# Design review: an antibody Fv against the Obg OCT domain

The target is the OCT domain of the GTPase Obg from Acetivibrio thermocellus.

Target sequence: YTAVEEEPFNIRKENGVFVVEGSWVQRLVRSVNFDNYESLQYFQRAIRRKGIVDALESMGINEGDTVRMYDLEFEYFR

Starting Fv: VH: QVQLVQSGAEVKKPGASVKVSCKAFGYTFLKHQMHWVRQAPGQGLEWVGWIRPADAKTNYAQKFQGRVTMTRDTSISTAYMELSRLRSDDTAVYYCARSAIMLFALDIWGQGTMVTVSS VL: DIQMTQSPSSVSASVGDRVTIACRASESVSDGLNWYQQRPGKAPQLLIYAASNLHSGVPSRFSGSGSGTDFTLTINSLQPEDFATYYCQQVLSSSWTFGGGTKLEIK

Backbone model:
């Protein structure tokens, strides 16, 4: 298994929006077809495995809050 | 607070066109797809297609390709569906419904617009 | 297009009963299946998304299960307000399709 995390992410809160940044996040967002169900499910699994969902929750995100990842904005749902 | 309000009932003759509007309230119009679903009297639900407000991209059910046009006016948070060359079997209630990007589901629906096509 | 077949087309049941409604897809839709409730004269309302996830505000007596081609909506302890028509919907393909509906009548 890989013991080194090559590409960290960071999260900041700006005007009520949770902004997630990092090169890995940018590449993921660019690779996903958000009009395709299976592609979007892959995206959701990927951000969960990366620890992004856990980090958002530790920062107090609630359902309906906005998450931004570069050009993508979406409402958080459990 | 989140709601979709549609235009009123329409009565049309065969061969005409109809344009139904759907105004969004209480959410960011540009961040959700708007779908259209119809229901003929006593029948089930039939998906017509969607429009993405941010860039006006559309995706229509094959049955309606060439007769349906979906548009939007982002300045008033309103989506439109126009159906041309109407026939009597287009008589139905037409619903708009939004889809949240992460849900792939129609979580908020308009009240419906009855379109009656009769000679 | 992926065809969705619901059964039964109608069912009568008593308050407190457990009711099961089936939905079958003509090809695998993975877990890309939603359930809607439509009360008479009203717009549909989302109940369940991604086969088994309850939408916000939906009572816990509703549950969904299945994947692939065979799906089930279950209502435990049927209530008078559950009188409605229920529709499944696949969202796996670019052309979303609904089942034909199941009308639930409460005696």
């Amino acid at each position: 298994y890989t013991a080194v995390e090559e590409e960290p992410f960071n999260i900041r809160k700006e005007n009520g929006v949770f902004v997630v940044e990092g090169s890995w996040v940018q590449r993921l967002v660019r690779s996903v077809n958000f009009d395709n169900y299976e592609s979007l499910q892959y995206f959701q699994r990927a951000i969960r495995r990366k620890g992004i969902v856990d980090a958002l929750e530790s920062m107090g995100i609630n359902e309906g809050d906005t998450v931004r990842m570069y050009d993508l904005e979406f409402e958080y749902f459990r | 607070q989140v709601q979709l309000v549609q235009s009123g009932a329409e009565v049309k003759k065969p061969g005409a066109s109809v344009k139904v509007s759907c105004k969004a309230f209480g959410y960011t119009f540009l961040k959700h797809q708007m779908h259209w679903v119809r229901q003929a009297p006593g029948q089930g639900l039939e998906w017509v297609g969607w429009i993405r407000p941010a860039d006006a991209k559309t995706n229509y059910a094959q049955k309606f390709q060439g007769r349906v046009t979906m548009t939007r006016d982002t300045s008033i948070s309103t989506a439109y569906m126009e159906l041309s060359r109407l026939r009597s079997d287009d008589t139905a209630v037409y619903y708009c419904a939004r889809s949240a990007i992460m849900l792939f589901a129609l979580d908020i629906w308009g009240q419906g617009t009855m379109v009656t096509v009769s000679s | 297009d992926i065809q969705m077949t619901q059964s039964p087309s109608s069912v009568s049941a008593s308050v407190g009963d457990r009711v099961t409604i089936a939905c079958r897809a003509s090809e695998s839709v993975s877990d890309g299946l939603n359930w809607y409730q439509q009360r008479p004269g009203k717009a549909p309302q989302l109940l369940i998304y991604a086969a088994s996830n309850l939408h916000s505000g939906v009572p816990s007596r509703f549950s969904g299960s299945g994947s692939g081609t065979d799906f089930t909506l279950t209502i435990n302890s049927l209530q008078p307000e559950d009188f409605a028509t229920y529709y499944c919907q696949q969202v796996l393909s670019s052309s979303w399709t609904f089942g034909g509906g199941t009308k639930l009548e409460i005696k």

The site spans a loop from Phe34 to Asn36, a helical face from Tyr37 to Arg48, and a strand and tail from Leu72 to Arg78. Residues labelled heavy-chain or light-chain belong to the binder, and all others to the target. Numbering is sequential along each chain and follows no antibody scheme. All structures and outcomes here are computed, not measured.

The starting Fv, which is the first lead, lays CDR-H3 across the site's hydrophobic residues, with CDR-H2 at Asp35 and the light chain at Tyr37 and Glu38.

## 1. Heavy-chain Leu103 to Thr

Heavy-chain Leu103, in CDR-H3, rests against Phe77. The Thr variant is predicted to bind about equally, and the lead is unchanged. Thr only grazes Tyr37, but heavy-chain Ile101 gains contact with Phe74, which may offset the lost packing.

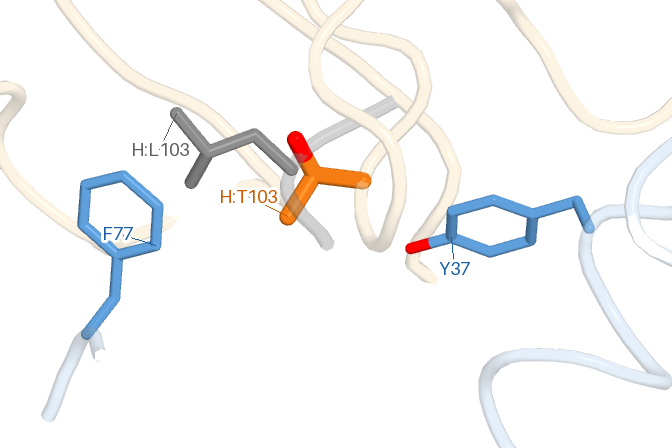
Heavy-chain Leu103 (gray) to Thr (orange), with target Tyr37 and Phe77 in blue. Each close-up shows one of several predicted models, with close polar atoms joined by dashes; the text goes by what most predictions agree on, which may be fewer bonds.

## 2. Light-chain Val91 to Glu

Light-chain Val91, in CDR-L3, lies against Tyr37. Next to the current lead, the Glu variant is expected to bind worse, so Val stays. Glu forms a hydrogen bond with Gln41 and a salt bridge with Arg45, but the pose shifts and heavy-chain Gln33 and Trp50 lose Asp35. The new polar contacts apparently do not repay that disruption.

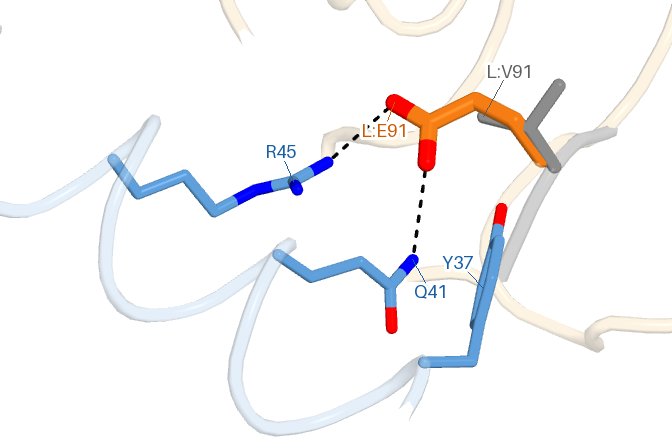
Light-chain Val91 to Glu near Tyr37, Gln41 and Arg45, with the old binder overlaid on the new pose.

## 3. Heavy-chain Lys31 to Arg and Arg98 to Tyr

Heavy-chain Lys31, in CDR-H1, forms a salt bridge with Glu73, while heavy-chain Arg98, in CDR-H3, just reaches Glu75. For this pair, the model expects binding to fall, and neither is kept. The Fv adopts a different pose, with the new Arg paired to Asp35 and the Tyr making no consistent contact. Either substitution could be responsible.

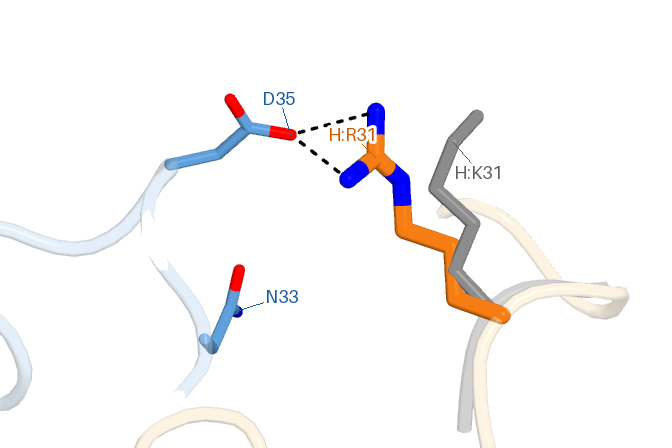
Heavy-chain Lys31 to Arg near Asn33 and Asp35, with the old binder overlaid on the new pose.

## 4. Heavy-chain Lys31 to Ser and Met102 to Trp

Heavy-chain Lys31 pairs with Glu73, and heavy-chain Met102, in CDR-H3, sits among Leu40, Phe43, Gln44 and Phe74. The double variant is predicted to bind far better and becomes the lead.

Ser gives up the salt bridge. Trp keeps a backbone hydrogen bond to Gln44, contacts Gln44, Ile47, Phe74, Tyr76 and Phe77, and hydrogen-bonds to the Phe77 backbone. Its broad indole ring plausibly bridges helix and strand while supplying an NH donor, though this trial alone cannot separate the substitutions.

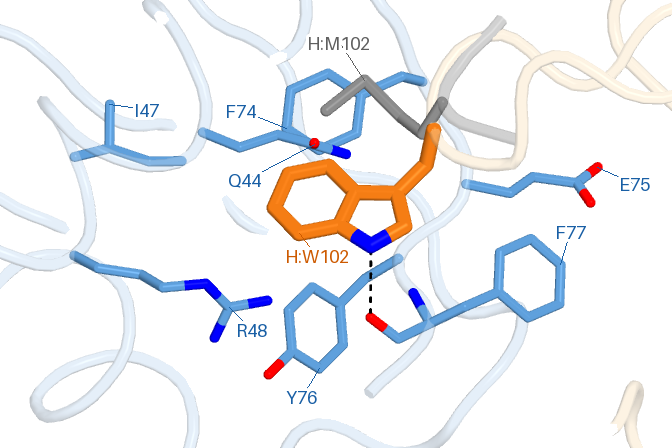
Heavy-chain Met102 to Trp, with Gln44, Ile47, Phe74, Tyr76 and Phe77.

## 5. Heavy-chain Trp102 to Met

Heavy-chain Trp102, which reaches from Gln44 to Phe77, reverts to Met while heavy-chain Ser31 remains. Against the current lead, modelled binding is far worse, so Trp stays. Met finds hydrophobic partners, including Phe34, Leu40 and Leu72, but loses Ile47, Tyr76 and the hydrogen bond to Phe77. This points to Trp as the source of the previous gain.

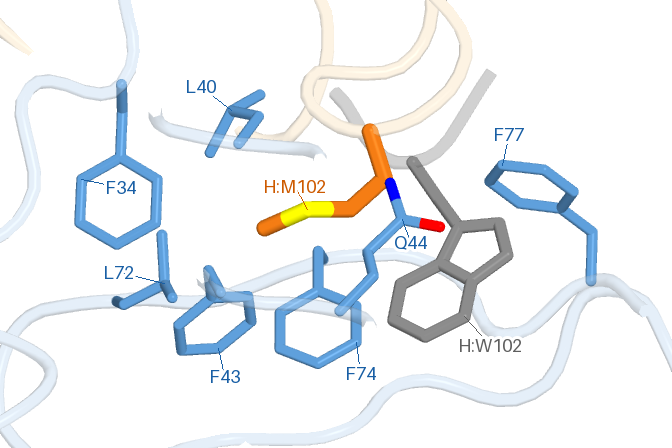
Heavy-chain Trp102 to Met, with Phe34, Leu40, Phe43, Leu72, Phe74 and Phe77.

## 6. Light-chain Ser95 to Arg

Light-chain Ser95, in CDR-L3, has no stable contact with the target. For Arg, the model expects binding to rise slightly, and the substitution is carried forward. Arg makes no lasting contact either, so the contacts leave this small gain unexplained.

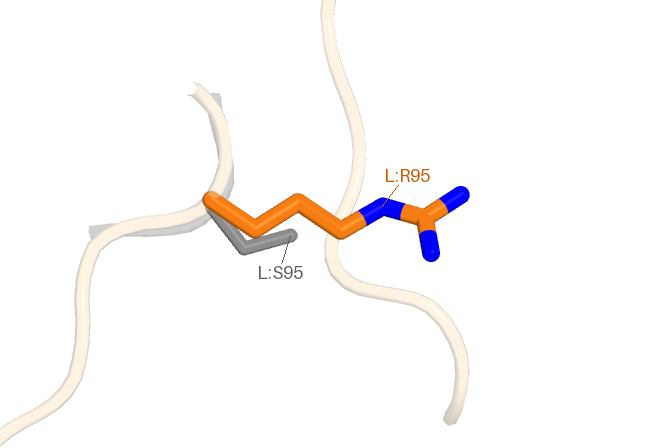
Light-chain Ser95 to Arg, with no target residue near enough to draw.

## 7. Heavy-chain Trp102 to Leu

Heavy-chain Trp102 touches Gln44, Ile47, Phe74, Tyr76 and Phe77. The Leu variant is predicted to bind far worse and is dropped. Leu contacts Phe43, Gln44, Phe74 and Phe77, but misses Ile47 and Tyr76 and has no side-chain donor. Hydrophobicity alone seems insufficient here.

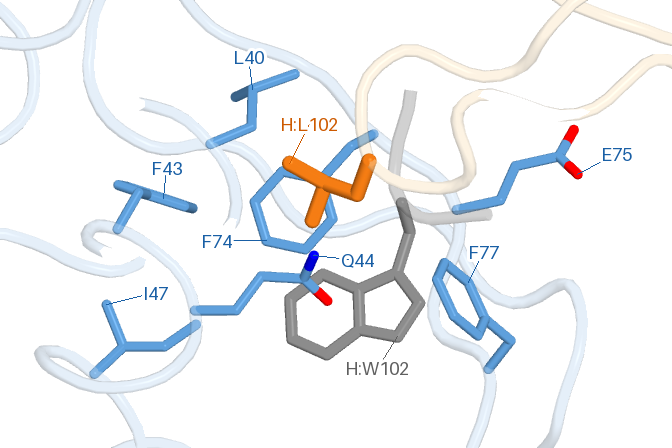
Heavy-chain Trp102 to Leu, with Phe43, Gln44, Ile47, Phe74 and Phe77.

## 8. Heavy-chain Ser99 to Leu

Heavy-chain Ser99, in CDR-H3, does not consistently touch the target. Next to the current lead, the Leu variant is expected to bind better, and it takes over. Leu also lacks a stable target contact, and light-chain Ser56 loses a hydrogen bond to Glu63. The contacts do not explain the gain, although Leu might support the loop's shape.

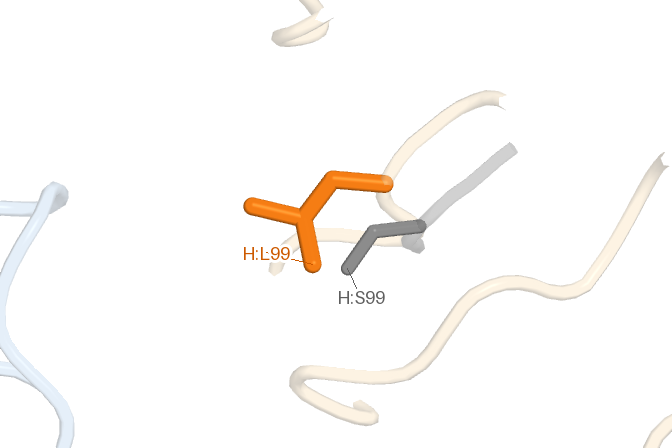
Heavy-chain Ser99 to Leu, with no target residue within drawing range.

## 9. Heavy-chain Trp102 to Met and light-chain Leu92 to Tyr

Heavy-chain Trp102 spans helix and strand, and light-chain Leu92, in CDR-L3, leans on Glu38. For the pair, the model expects binding to fall, and the lead stands. Tyr adds packing with Tyr37 and a hydrogen bond to Glu38, while Met loses Ile47, Tyr76 and Phe77. Trial 5 suggests that Met is the cost, and Tyr's own effect remains unknown.

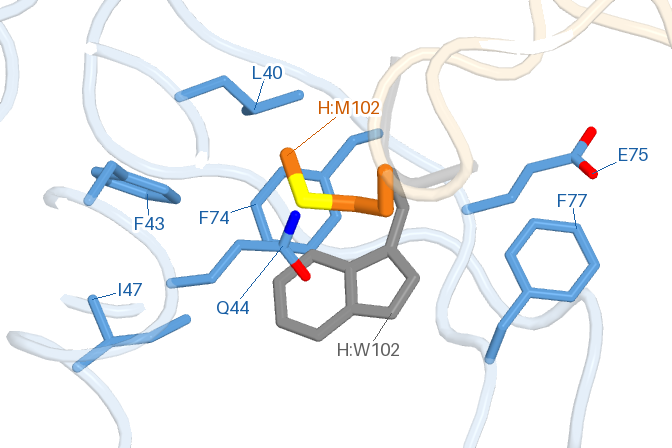
Heavy-chain Trp102 to Met, with Leu40, Phe43, Gln44 and Phe74.

## 10. Heavy-chain Phe104 to Leu and light-chain Leu92 to His

Heavy-chain Phe104, in CDR-H3, covers Asp35, Asn36, Tyr37 and Leu40, and light-chain Leu92 meets Glu38. This variant is predicted to bind far worse and is set aside. His still meets Glu38, but the new Leu reaches only Asn36 and Tyr37, and heavy-chain Gln33, Arg52 and Lys57 lose their bonds to Asp35. The aromatic ring may help seat this target loop, though neither substitution is tested alone.

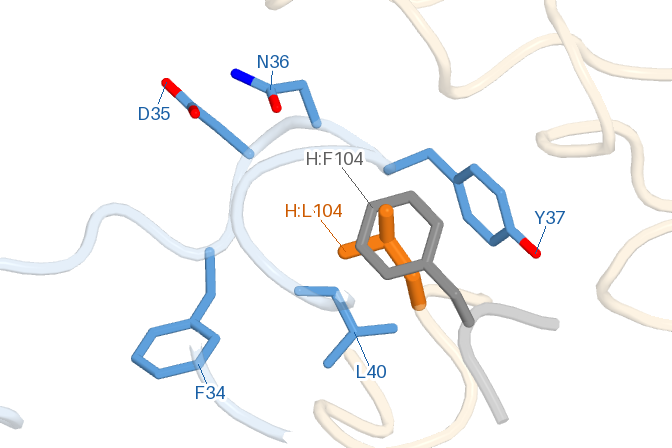
Heavy-chain Phe104 to Leu, with Asp35, Asn36, Tyr37 and Leu40.

## 11. Heavy-chain Arg98 to Lys

Heavy-chain Arg98 now forms a salt bridge with Glu75. Compared with the current lead, the Lys variant is modelled to bind about equally well, and Arg remains. Lys preserves the bridge, suggesting that either positive side chain serves.

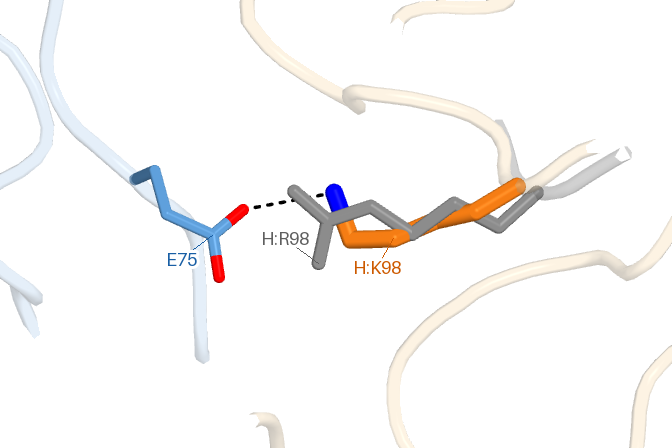
Heavy-chain Arg98 to Lys, with Glu75.

## 12. Heavy-chain Ser31 to Lys

Heavy-chain Ser31 lies against Glu73. For the return to Lys, the model expects binding to hold, and Ser stays. Lys restores the Glu73 salt bridge but comes close to Arg68, so attraction and repulsion may cancel. This further supports crediting Trp in trial 4.

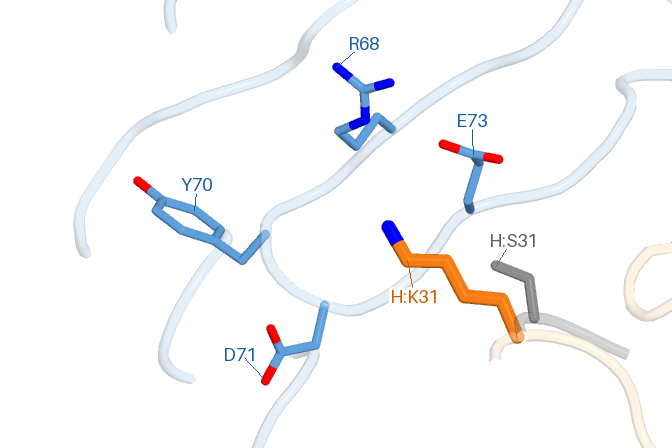
Heavy-chain Ser31 to Lys, with Arg68 and Glu73.

## 13. Heavy-chain Trp102 to Leu

Heavy-chain Trp102 has the same partners as in trial 7, now with heavy-chain Leu99 present. Replacing it with Leu is predicted to weaken binding, so the lead is unchanged. The smaller side chain retains only Gln44 and Phe74, again suggesting too little reach.

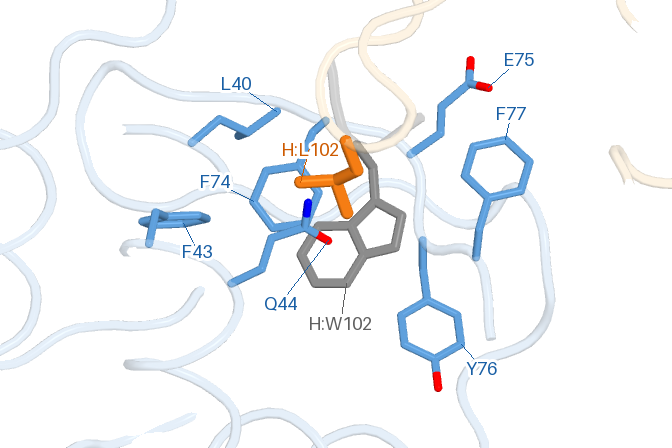
Heavy-chain Trp102 to Leu, with Gln44, Phe74, Tyr76 and Phe77.

## 14. Heavy-chain Trp102 to Leu and Asp107 to Asn

Heavy-chain Trp102 hydrogen-bonds to the Phe77 backbone, and heavy-chain Asp107, in CDR-H3, sits near the similarly charged Glu75. Next to the current lead, the double variant is expected to bind worse and is not kept. Asn removes the charge conflict and brushes Glu75 and Phe77, while Leu loses Ile47, Tyr76 and Phe77. Any electrostatic relief appears too small to make up for the indole.

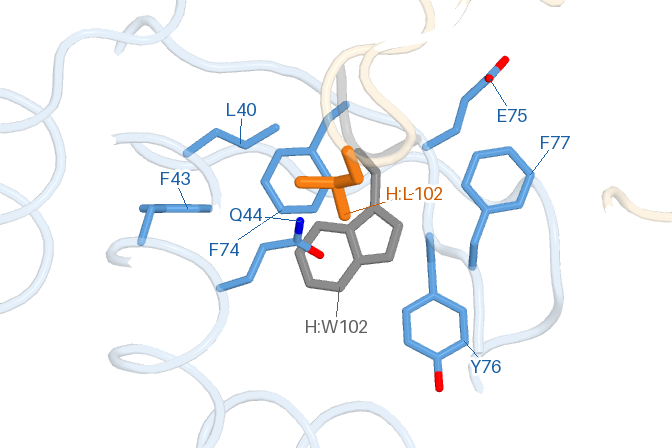
Heavy-chain Trp102 to Leu, with Phe43, Gln44, Phe74 and Glu75.

## 15. Heavy-chain Lys57 to Tyr

Heavy-chain Lys57, in CDR-H2, forms a salt bridge with Asp35. The Tyr variant is predicted to bind about equally, and Lys is retained. Tyr makes no persistent contact, so this bridge looks dispensable, perhaps because heavy-chain Gln33 and Arg52 also hold Asp35.

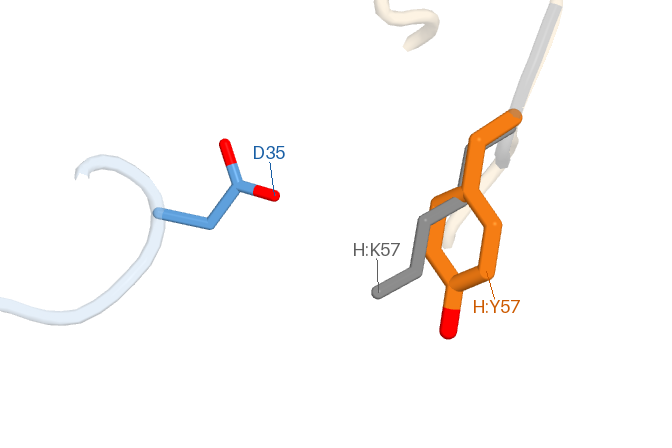
Heavy-chain Lys57 to Tyr, with Asp35.

## 16. Heavy-chain Trp50 to Tyr

Heavy-chain Trp50, in CDR-H2, rests on Asp35. For Tyr, the model expects binding to hold, and the lead keeps Trp. Tyr maintains the packing and adds a hydrogen bond to Asp35, which may be worth little to a carboxylate already well supplied with partners.

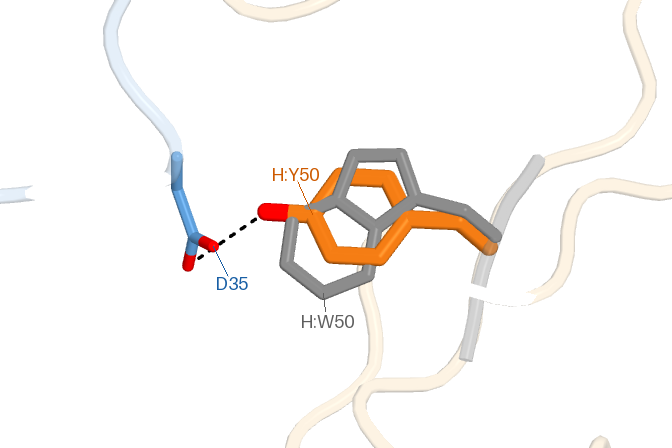
Heavy-chain Trp50 to Tyr, with Asp35.

## 17. Heavy-chain Phe104 to Thr and light-chain Ala50 to Phe

Heavy-chain Phe104 contacts Asp35, Asn36, Tyr37 and Leu40, while light-chain Ala50, in CDR-L2, skims Tyr37. The variant is predicted to bind far worse and is discarded. The new Phe lies against Tyr37 and Gln41, but Thr keeps only Tyr37, and heavy-chain Trp102 loses Tyr76. As in trial 10, removing heavy-chain Phe104 is the likely cause, though it is not isolated.

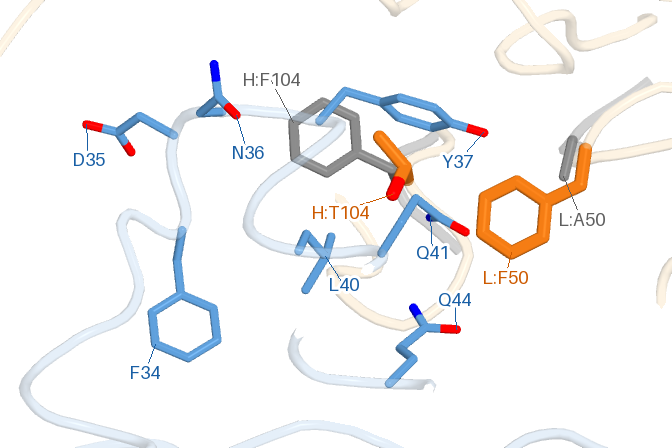
Heavy-chain Phe104 to Thr and light-chain Ala50 to Phe, with Asp35, Asn36, Tyr37, Leu40 and Gln41.

## The resulting design

The best design is the lead from trial 8, predicted to bind far better than the start and modelled with a confident interface. It carries heavy-chain Lys31 to Ser, Ser99 to Leu and Met102 to Trp, plus light-chain Ser95 to Arg.

Final Fv: VH: QVQLVQSGAEVKKPGASVKVSCKAFGYTFLSHQMHWVRQAPGQGLEWVGWIRPADAKTNYAQKFQGRVTMTRDTSISTAYMELSRLRSDDTAVYYCARLAIWLFALDIWGQGTMVTVSS VL: DIQMTQSPSSVSASVGDRVTIACRASESVSDGLNWYQQRPGKAPQLLIYAASNLHSGVPSRFSGSGSGTDFTLTINSLQPEDFATYYCQQVLSSRWTFGGGTKLEIK

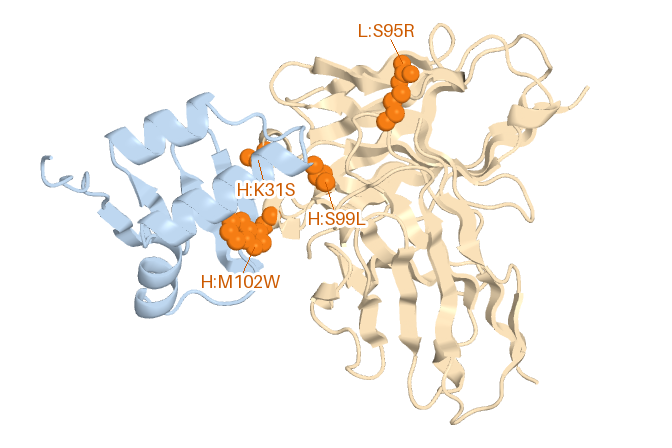
The final complex, with the target pale blue, the binder pale orange and side chains that differ from the start as orange spheres.

## What this target wants

The predictions most clearly favor Trp at heavy-chain 102, reaching from Gln44 and Ile47 to Phe74, Tyr76 and the Phe77 backbone. They also favor keeping Phe at heavy-chain 104, against Asp35, Asn36, Tyr37 and Leu40, though that evidence comes from paired substitutions. Heavy-chain Leu99 helps, as does light-chain Arg95 slightly, without any stable target contact.

The acidic residues allow more freedom. Glu75 accepts Arg or Lys at heavy-chain 98, and Glu73 accepts Ser or Lys at heavy-chain 31. Around Asp35, Tyr is tolerated at either heavy-chain 50 or 57.

The predictions argue against Met or Leu at heavy-chain 102, Glu at light-chain 91 and, less certainly, smaller non-aromatic residues at heavy-chain 104. They favor preserving the CDR-H3 aromatic packing and the pose around Asp35 over adding polar contacts that displace them.